Side-chain replacements in a minibinder for a WD40-like beta propeller repeat

The target was a WD40-like beta propeller repeat from unclassified Candidatus Kentron, possibly one domain of a larger protein: MWHHVVTIKQADFGTFHAVWIAPDGAELLLLTRERTLCWSVREGIVLWSIQEKAGGDSISPDGRIYRDLASGLFYPVLGSHGGQQLRTHPSGGSIHVPDEQGPVTVTDPAGATHSLSRTLSRTPSHQDCSDDWRPGDWRVATFSESGDHILIAGPRSLAVYTSLQNDKA

The starting design was a 71-residue minibinder: MKRFRIYVDGEPSPELENLSRQEIARLAALVWDRDGDLISDFLENNFSEYEAEVVEVSEDEIEINLHPKRR

The predicted pose of the binder on its target:
Amino acid sequence: MWHHVVTIKQADFGTFHAVWIAPDGAELLLLTRERTLCWSVREGIVLWSIQEKAGGDSISPDGRIYRDLASGLFYPVLGSHGGQQLRTHPSGGSIHVPDEQGPVTVTDPAGATHSLSRTLSRTPSHQDCSDDWRPGDWRVATFSESGDHILIAGPRSLAVYTSLQNDKA
Amino acid sequence: MKRFRIYVDGEPSPELENLSRQEIARLAALVWDRDGDLISDFLENNFSEYEAEVVEVSEDEIEINLHPKRR
Repeated sequence: MWHHVVTIKQADFGTFHAVWIAPDGAELLLLTRERTLCWSVREGIVLWSIQEKAGGDSISPDGRIYRDLASGLFYPVLGSHGGQQLRTHPSGGSIHVPDEQGPVTVTDPAGATHSLSRTLSRTPSHQDCSDDWRPGDWRVATFSESGDHILIAGPRSLAVYTSLQNDKA
Repeated sequence: MKRFRIYVDGEPSPELENLSRQEIARLAALVWDRDGDLISDFLENNFSEYEAEVVEVSEDEIEINLHPKRR
């Protein structure tokens, strides 16, 4: 069962340009107009942030790779330039993104379909990126590589959902 | 997709300042797609003096080690 973990909106940081979710789903890298942030999904806090402009020297010309000079790490980000999104869960579920406006849905291994805009967590939320989506906006909808998280993102908001039990601190 | 570091002849990636960001981005994209034939073609075309080793060092991190060819 998928439940909501976090929603981050552009009003906090400006327009979102790109995003990365760690393979285990525990971290996000978020590139916004004025800041790059690393967010802990597990702890719900900003791990670090740096004031820099999206499209500056830290991003490749094709927009696919963010380079953190302090750590020497490269992050393959998703955004308007695409990237491989994982739409099939290792256990047989799948993500469906409608061609037009509408909620992103997930199908579990038994074939039942659920709308992520109505999959509640500890904080009730009907918002997903489809509520803020406009024609021409980039969209991301992907499992983490472990399959334990779903990231839905666009230029104005992102949301993370998890199938993990909430007993983990 | 895993984040990654690049080492050239055992040195950390910050010493790759002479490589274009496009070359690095293409290598990272090929690692992301996990296409061995494309990786080999990219390396032959852009790093012909090097052989590449890709190592999974953790659940969320890959190392790409470029070594001078022995010839």

The site centred on an exposed strand of the target, whose Phe74 paired backbone to backbone with Phe4 in the binder's first strand. On one side, binder Arg3 lay across target Trp20, Leu73 and Tyr75 and formed a salt bridge with Glu27. On the other, the binder's second helix covered target Ile65, Phe74 and Pro76. These structures and all the binding effects below, however plausible, were computed and not measured.

The first candidate tried Met1→Lys and Trp32→Leu, and predicted binding held steady. The N-terminal lysine added contacts with target Pro76 and Gln84, and the leucine in the second helix still met Pro76. Binder Lys2 lost its salt bridge to target Glu145, perhaps cancelling any gain. The starting design remained the incumbent, the design to beat.

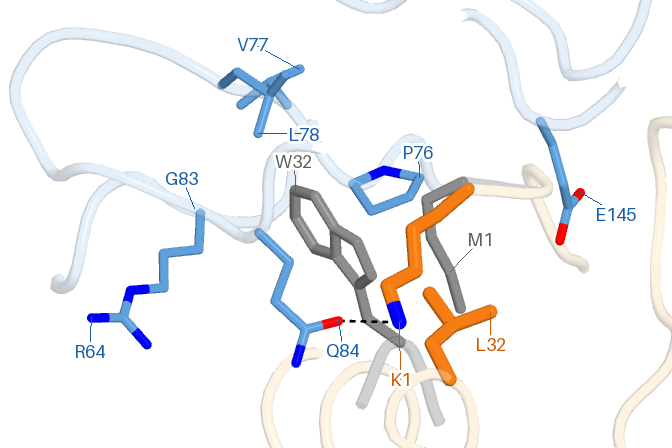
Met1→Lys and Trp32→Leu near target Pro76, Gln84 and Glu145, with old side chains gray, new ones orange and target residues blue. These views use one predicted model apiece and draw its polar contacts as dashes; the discussion ignores those that don't recur across predictions.

In the Lys2→Arg and Phe4→Gln candidate, the modelled interaction was greatly weakened. No reliable binding arrangement emerged. Arginine kept the charge that had paired with target Glu145, so the likelier culprit was a polar amide where a ring had rested on target Ile65, Phe74 and Pro76.

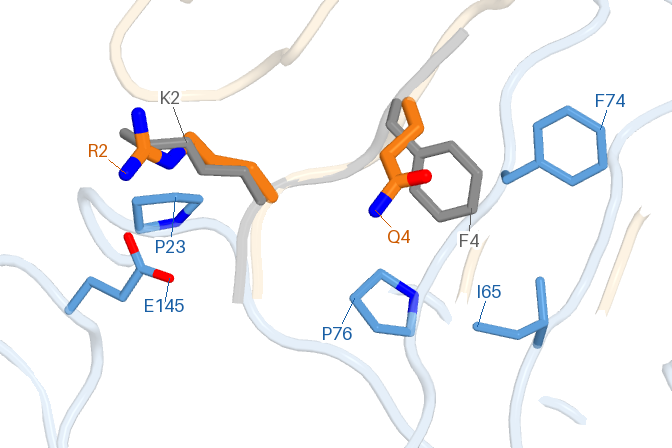
Lys2→Arg and Phe4→Gln with target Pro23, Ile65, Phe74 and Glu145.

Incorporating Glu17→Lys and Arg21→Trp was predicted to boost affinity. Residue 17, in the first helix, made no lasting target contact in either form. In the second helix, Arg21 had touched target Asp57 and Pro61, whereas tryptophan spread over the Ser58–Pro61 loop, Ile65, Arg67 and Phe74. The broad indole probably suited this partly apolar surface, although it was not tested alone. Both replacements were carried forward.

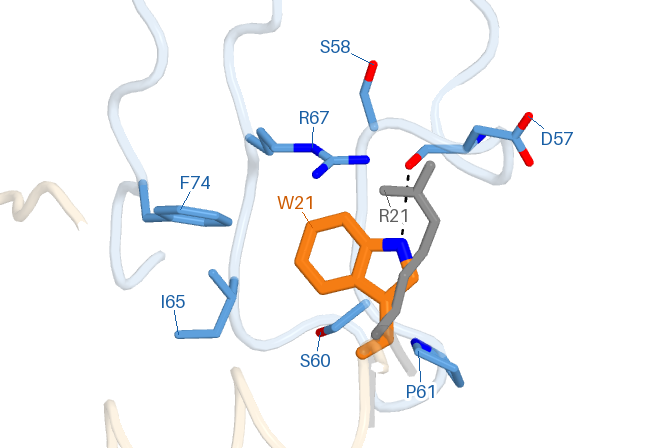
Arg21→Trp with target Asp57, Pro61, Ile65, Arg67 and Phe74.

Arg3→His with Arg5→Leu made the binder far inferior to the incumbent in predicted binding, and its placement became uncertain. Histidine presumably lacked the reach and charge for target Glu27, while a leucine side chain could not donate a hydrogen bond to the backbone of target Ser71, the partner of Arg5.

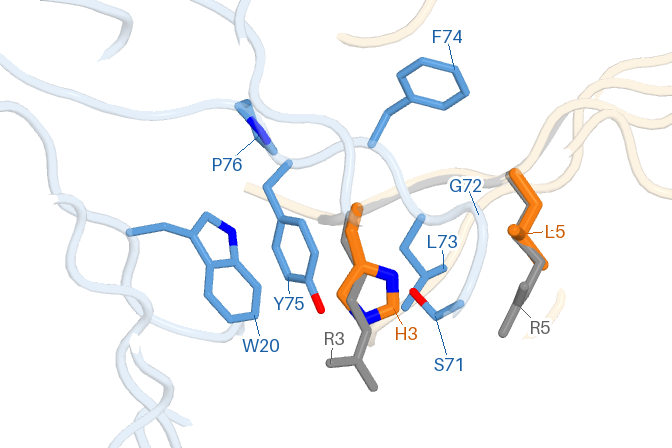
Arg3→His and Arg5→Leu with target Trp20, Ser71, Leu73 and Tyr75.

With Arg3→Ser and Glu61→Met, computed binding dropped steeply, again without a dependable complex. Serine was probably too short to cover target Trp20 and Tyr75 and had no charge for Glu27. The effect of methionine in the third strand, where Glu61 had touched target Leu73, could not be separated.

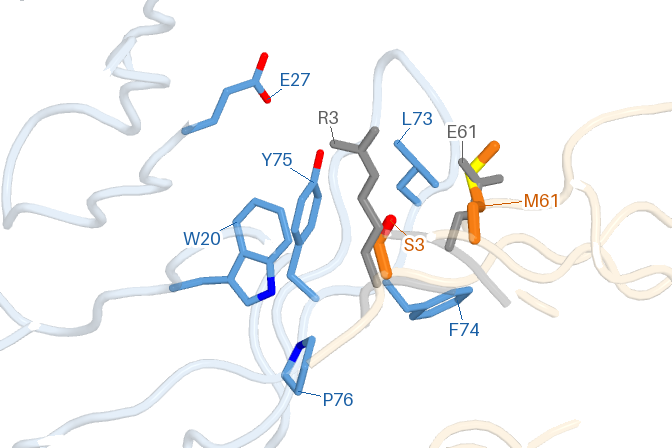
Arg3→Ser and Glu61→Met with target Trp20, Glu27, Leu73 and Tyr75.

In the Phe4→Leu and Leu19→Ile candidate, the predicted interaction was strengthened. Leu4 gave up the ring's contacts with target Ile65 and Phe74 but kept the backbone pairing, while loop residue Ile19 only grazed target Arg67. Binder Ile6 gained a backbone hydrogen bond to target Gly72, and binder Pro12 reached target Ser71. A smaller residue 4 may have let the strands pair further along their length. This became the incumbent.

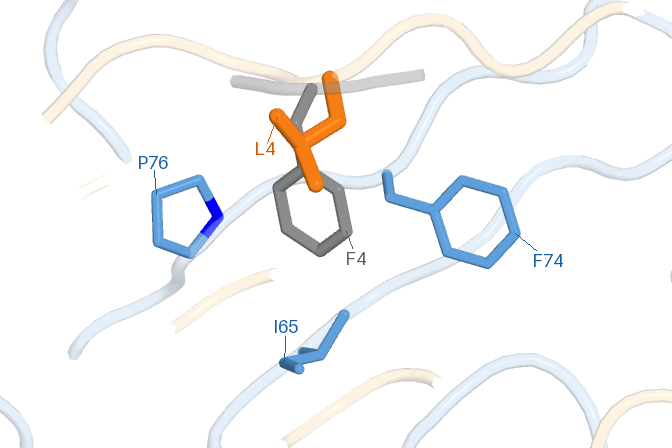
Phe4→Leu with target Ile65, Phe74 and Pro76.

Introducing Arg3→Lys and Ile24→Leu reduced the expected affinity. Lysine still lay against target Trp20, Leu73 and Tyr75 but missed Glu27, suggesting that positive charge was not enough without arginine's reach. Leu24, in the second helix, retained contact with target Phe74, but the strand pairing at target Gly72 was lost.

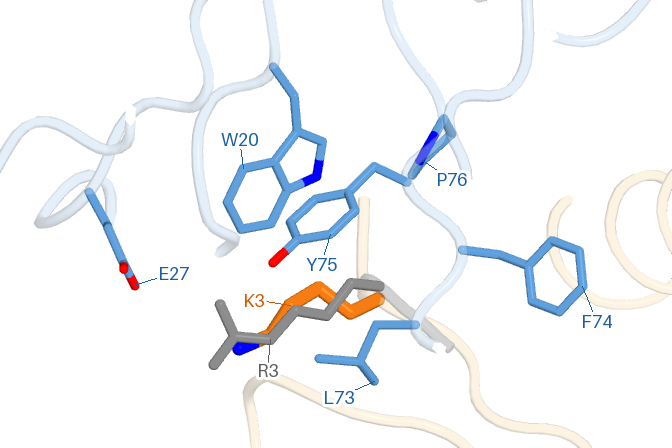
Arg3→Lys with target Trp20, Glu27, Leu73 and Tyr75.

Leu4→Val with Trp32→Phe left modelled binding well below the incumbent's. Valine kept the backbone bond to target Phe74, and Phe32 added target Phe74 and Tyr75 to the tryptophan's Ile65 and Pro76. Contacts with target Gly72, Ser71 and Ser58 disappeared, however, and apparently the extra aromatic packing did not compensate.

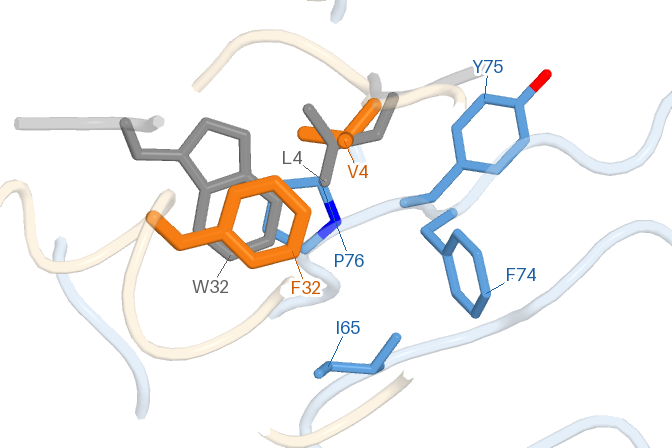
Leu4→Val and Trp32→Phe with target Ile65, Phe74, Tyr75 and Pro76.

The next candidate tried Met1→Gly and Glu59→Pro, and predicted binding rose. Glycine surrendered methionine's contacts with target Pro76 and Gln84, but its backbone now bonded to Glu145 as well as Trp20. Binder Trp32 also came against target Gln84 and Glu145. Proline removed a loop carboxylate that had sat beside target Asp24. Either room at the N-terminus or relief of charge repulsion could have helped, and both replacements joined the incumbent.

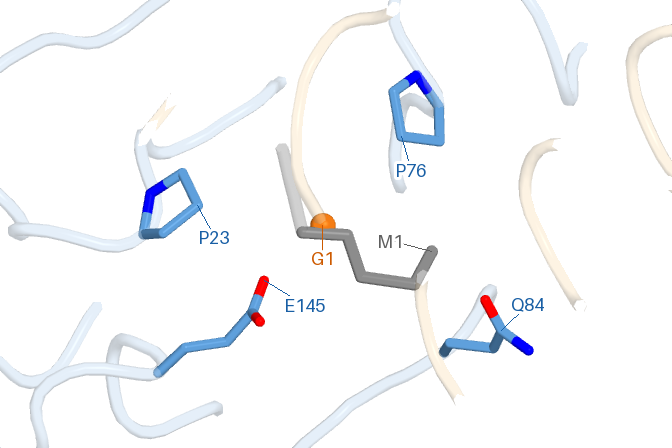
Met1→Gly with target Pro23, Pro76, Gln84 and Glu145.

In the Ile24→Met and Glu61→His candidate, the computed interaction was much weaker. Methionine kept target Phe74 but exchanged Ile65 for Arg67, and histidine settled against target Leu73. The whole binder shifted and lost its bond to target Gly72, so the new contacts seemed to come at the expense of its seating.

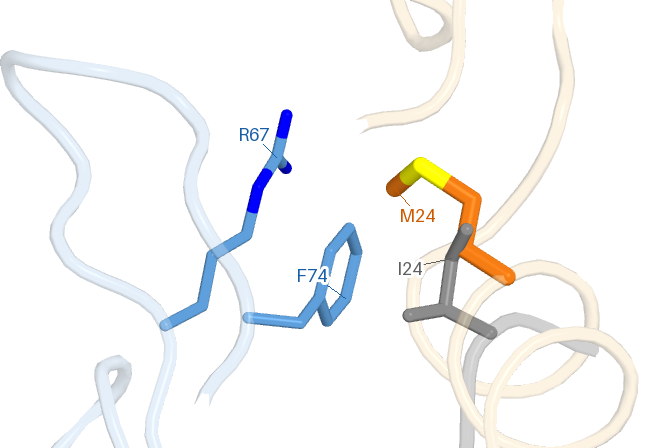
Ile24→Met with target Arg67 and Phe74, the old binder superimposed on the new pose.

Incorporating Leu16→Phe and Trp21→Phe was predicted to cut affinity sharply. Leu16, in the first helix, had rested on target Phe74, but the bulkier ring found no stable partner. Phe21 covered much of the tryptophan's patch and gained target Phe74, yet lost Pro61. Either ring could have spoiled the fit, and the pairing with target Gly72 went too.

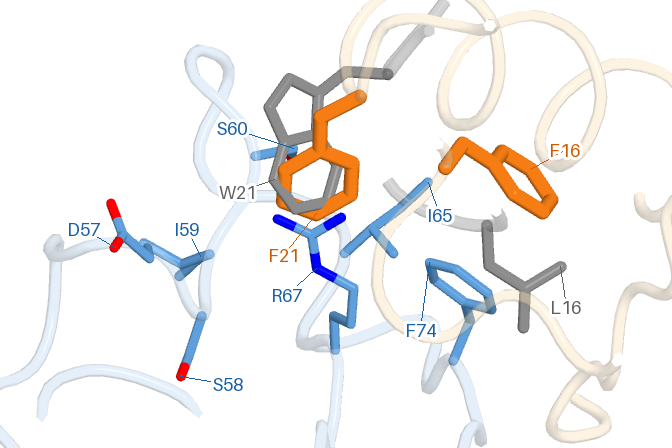
Leu16→Phe and Trp21→Phe with target Ile59, Ser60, Ile65, Arg67 and Phe74.

Ile24→Val with Ala29→Pro made a far poorer predicted binder than the incumbent. Valine still touched target Ile65 and Phe74, and Ala29 had only brushed target Gln84. Proline, lacking an amide hydrogen, may have distorted the second helix, which would fit nearby Trp32 leaving target Gln84 and Glu145.

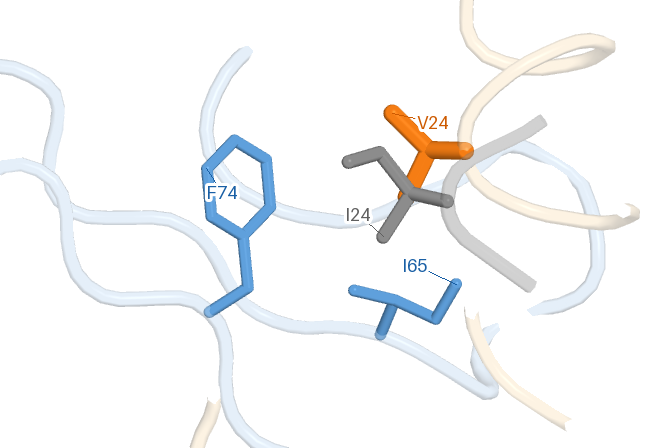
Ile24→Val with target Ile65 and Phe74.

With Gly1→Met and Ile24→Thr, modelled binding fell heavily. Methionine recovered target Pro76 and Gln84 but forfeited the backbone bond to Glu145. Threonine kept target Phe74 and lost Ile65, plausibly because it was too small and polar for that hydrophobic patch.

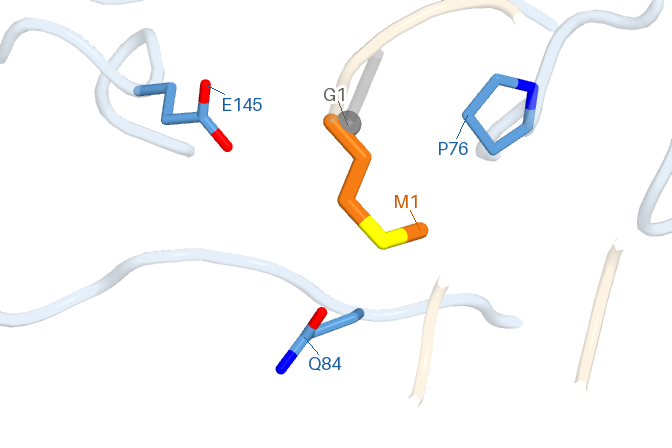
Gly1→Met with target Pro76, Gln84 and Glu145.

In the Arg5→Lys and Glu61→Gln candidate, the predicted interaction was severely weakened. The local contacts did not explain it, since lysine still bonded to target Ser71 and lay on Leu73, which residue 61 skimmed as before. Elsewhere, binder Ile6 and Pro12 lost their contacts with target Ala70, Ser71 and Gly72.

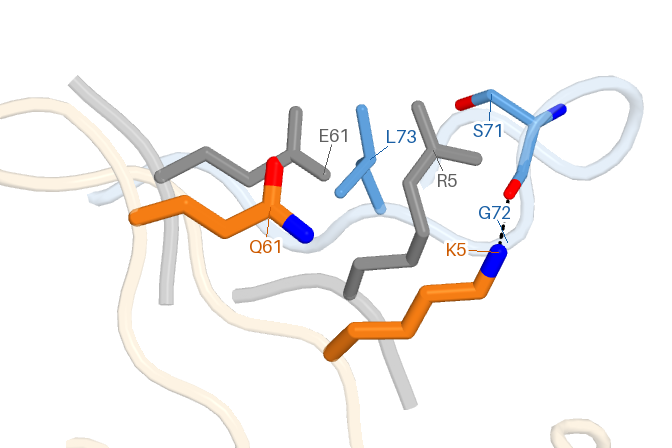
Arg5→Lys and Glu61→Gln with target Ser71, Gly72 and Leu73.

Introducing Ile6→Gln and Ala29→Lys greatly reduced the computed affinity. Gln6 kept the bond to target Gly72 and the contact with Phe74, and Lys29 gained a salt bridge to target Asp62. Binder Leu16 and Ile24, however, parted from target Phe74 and Ile65 respectively. A polar residue 6 may have unsettled this hydrophobic cluster.

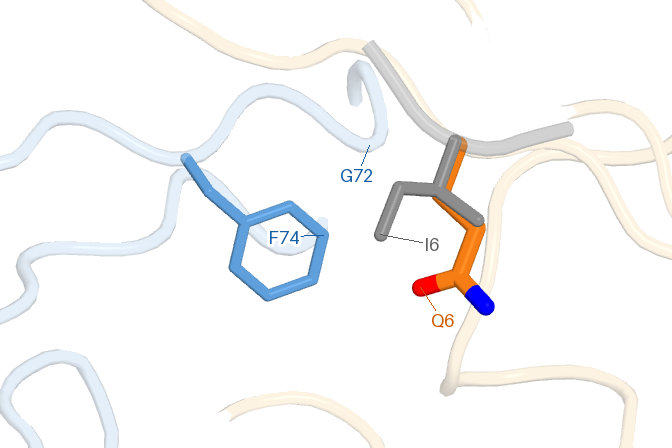
Ile6→Gln with target Gly72 and Phe74.

Lys17→Pro with Ile19→Phe left the binder inferior to the incumbent in expected binding. Both old residues had lightly touched target Arg67, and neither new one held a target contact. The cost was probably indirect, perhaps through a reshaped first helix and adjoining loop, as contacts with target Ala70 and Gly72 were also lost.

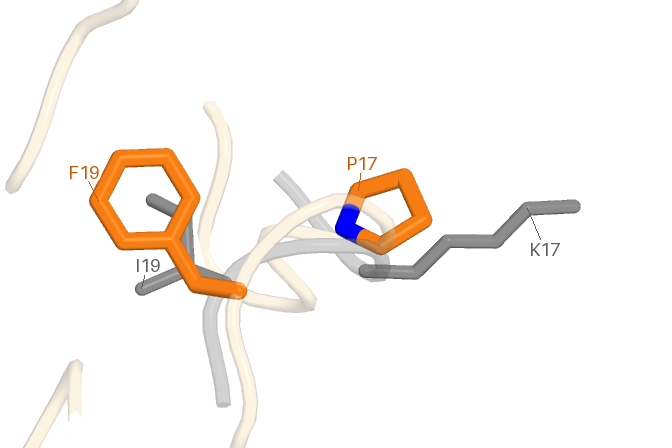
Lys17→Pro and Ile19→Phe, the old binder superimposed on the new pose, with no target residue near enough to draw.

Another candidate tried Arg5→Gln and Ala28→Arg, and predicted binding dropped. Glutamine bonded to the backbone of target Gly72 as well as Ser71, and Arg28, in the second helix, pressed on target Ile65 and Pro76, which alanine had scarcely reached. These gains did not explain the decline, though a charge on an apolar surface might have been costly.

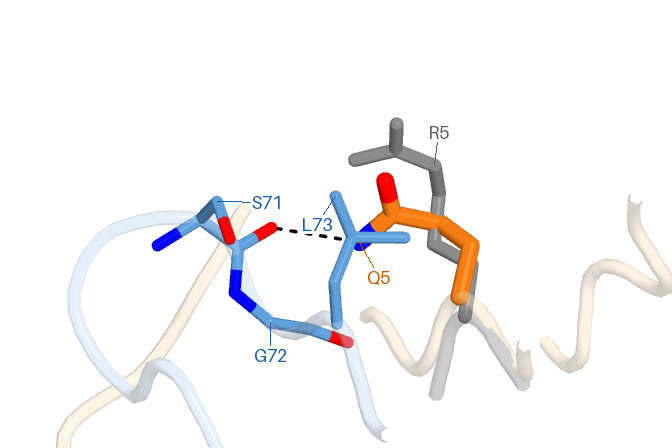
Arg5→Gln with target Ser71, Gly72 and Leu73.

In the Trp21→Arg and Ala25→Leu candidate, the modelled interaction was far weaker. Arginine bonded to the backbone of target Asp57 and Ile59 but supplied none of the indole's packing. Leu25, a helical turn away, reached target Ser60, Ile65 and Phe74, apparently without making up the loss.

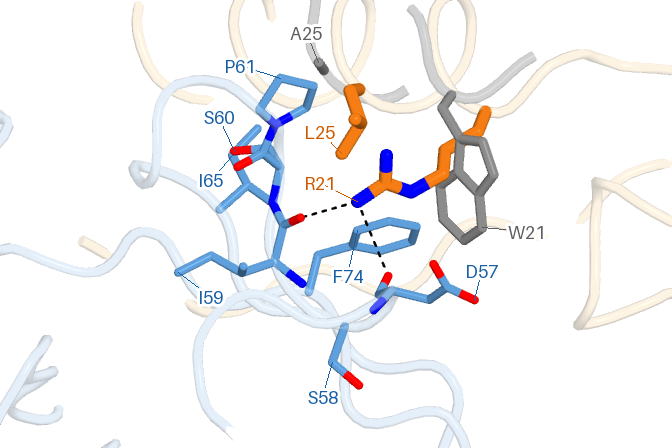
Trp21→Arg and Ala25→Leu with target Asp57, Ile59, Ser60 and Ile65, the old binder superimposed on the new pose.

Incorporating Gly1→Ile and Trp21→Asn was predicted to lower affinity drastically, and the binder could not be placed with confidence. A small amide probably could not cover target Ile59, Pro61 and Ile65 as tryptophan had, while isoleucine may have crowded the N-terminus near target Glu145.

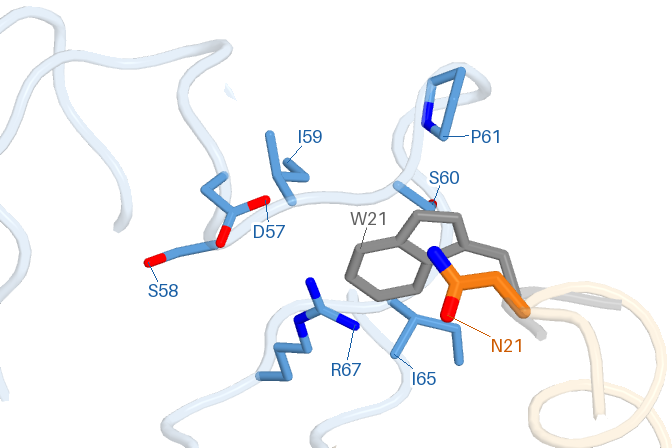
Trp21→Asn with target Ile59, Pro61, Ile65 and Arg67, the candidate superimposed on the earlier design's pose.

The best design therefore carried Met1→Gly, Phe4→Leu, Glu17→Lys, Leu19→Ile, Arg21→Trp and Glu59→Pro. It had a confidently modelled interface and was predicted to bind far better than the start. Its sequence was: GKRLRIYVDGEPSPELKNISWQEIARLAALVWDRDGDLISDFLENNFSEYEAEVVEVSPDEIEINLHPKRR

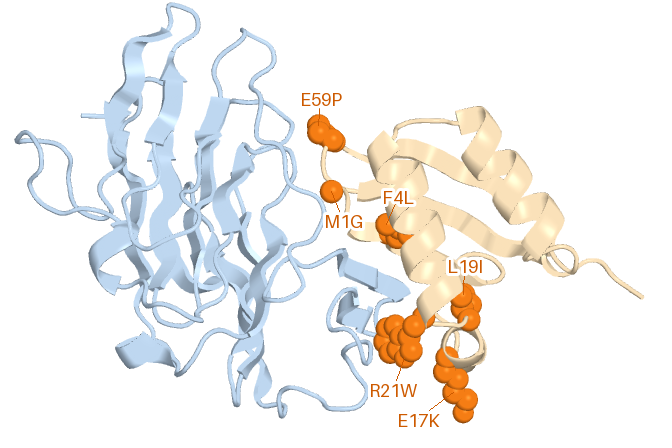
The final complex, with the target pale blue, the binder pale orange and side chains that differ from the start as orange spheres.

Since replacements came in pairs, the preferences of single positions remained inferences. The predictions favored a binder strand paired through residues 4 and 6 with target Phe74 and Gly72, best with leucine at 4 and isoleucine at 6. Many weaker candidates lost the Gly72 bond, although keeping it was no guarantee. Arginine was favored at binder position 3, to span target Trp20, Leu73 and Tyr75 and reach Glu27, and at 5, beside target Ser71.

Away from the strand, the predictions favored tryptophan at binder position 21 against the target's Ile59–Pro61 loop, Ile65 and Arg67, aliphatic Leu16 and Ile24 around target Phe74, and Trp32 by target Gln84, Leu86 and Glu145. They also preferred glycine at the N-terminus and an uncharged residue 59 near target Asp24. They argued against shortening either strand arginine, shrinking residue 21, putting proline in the helices, and placing polar side chains at binder positions 4, 6 or 24.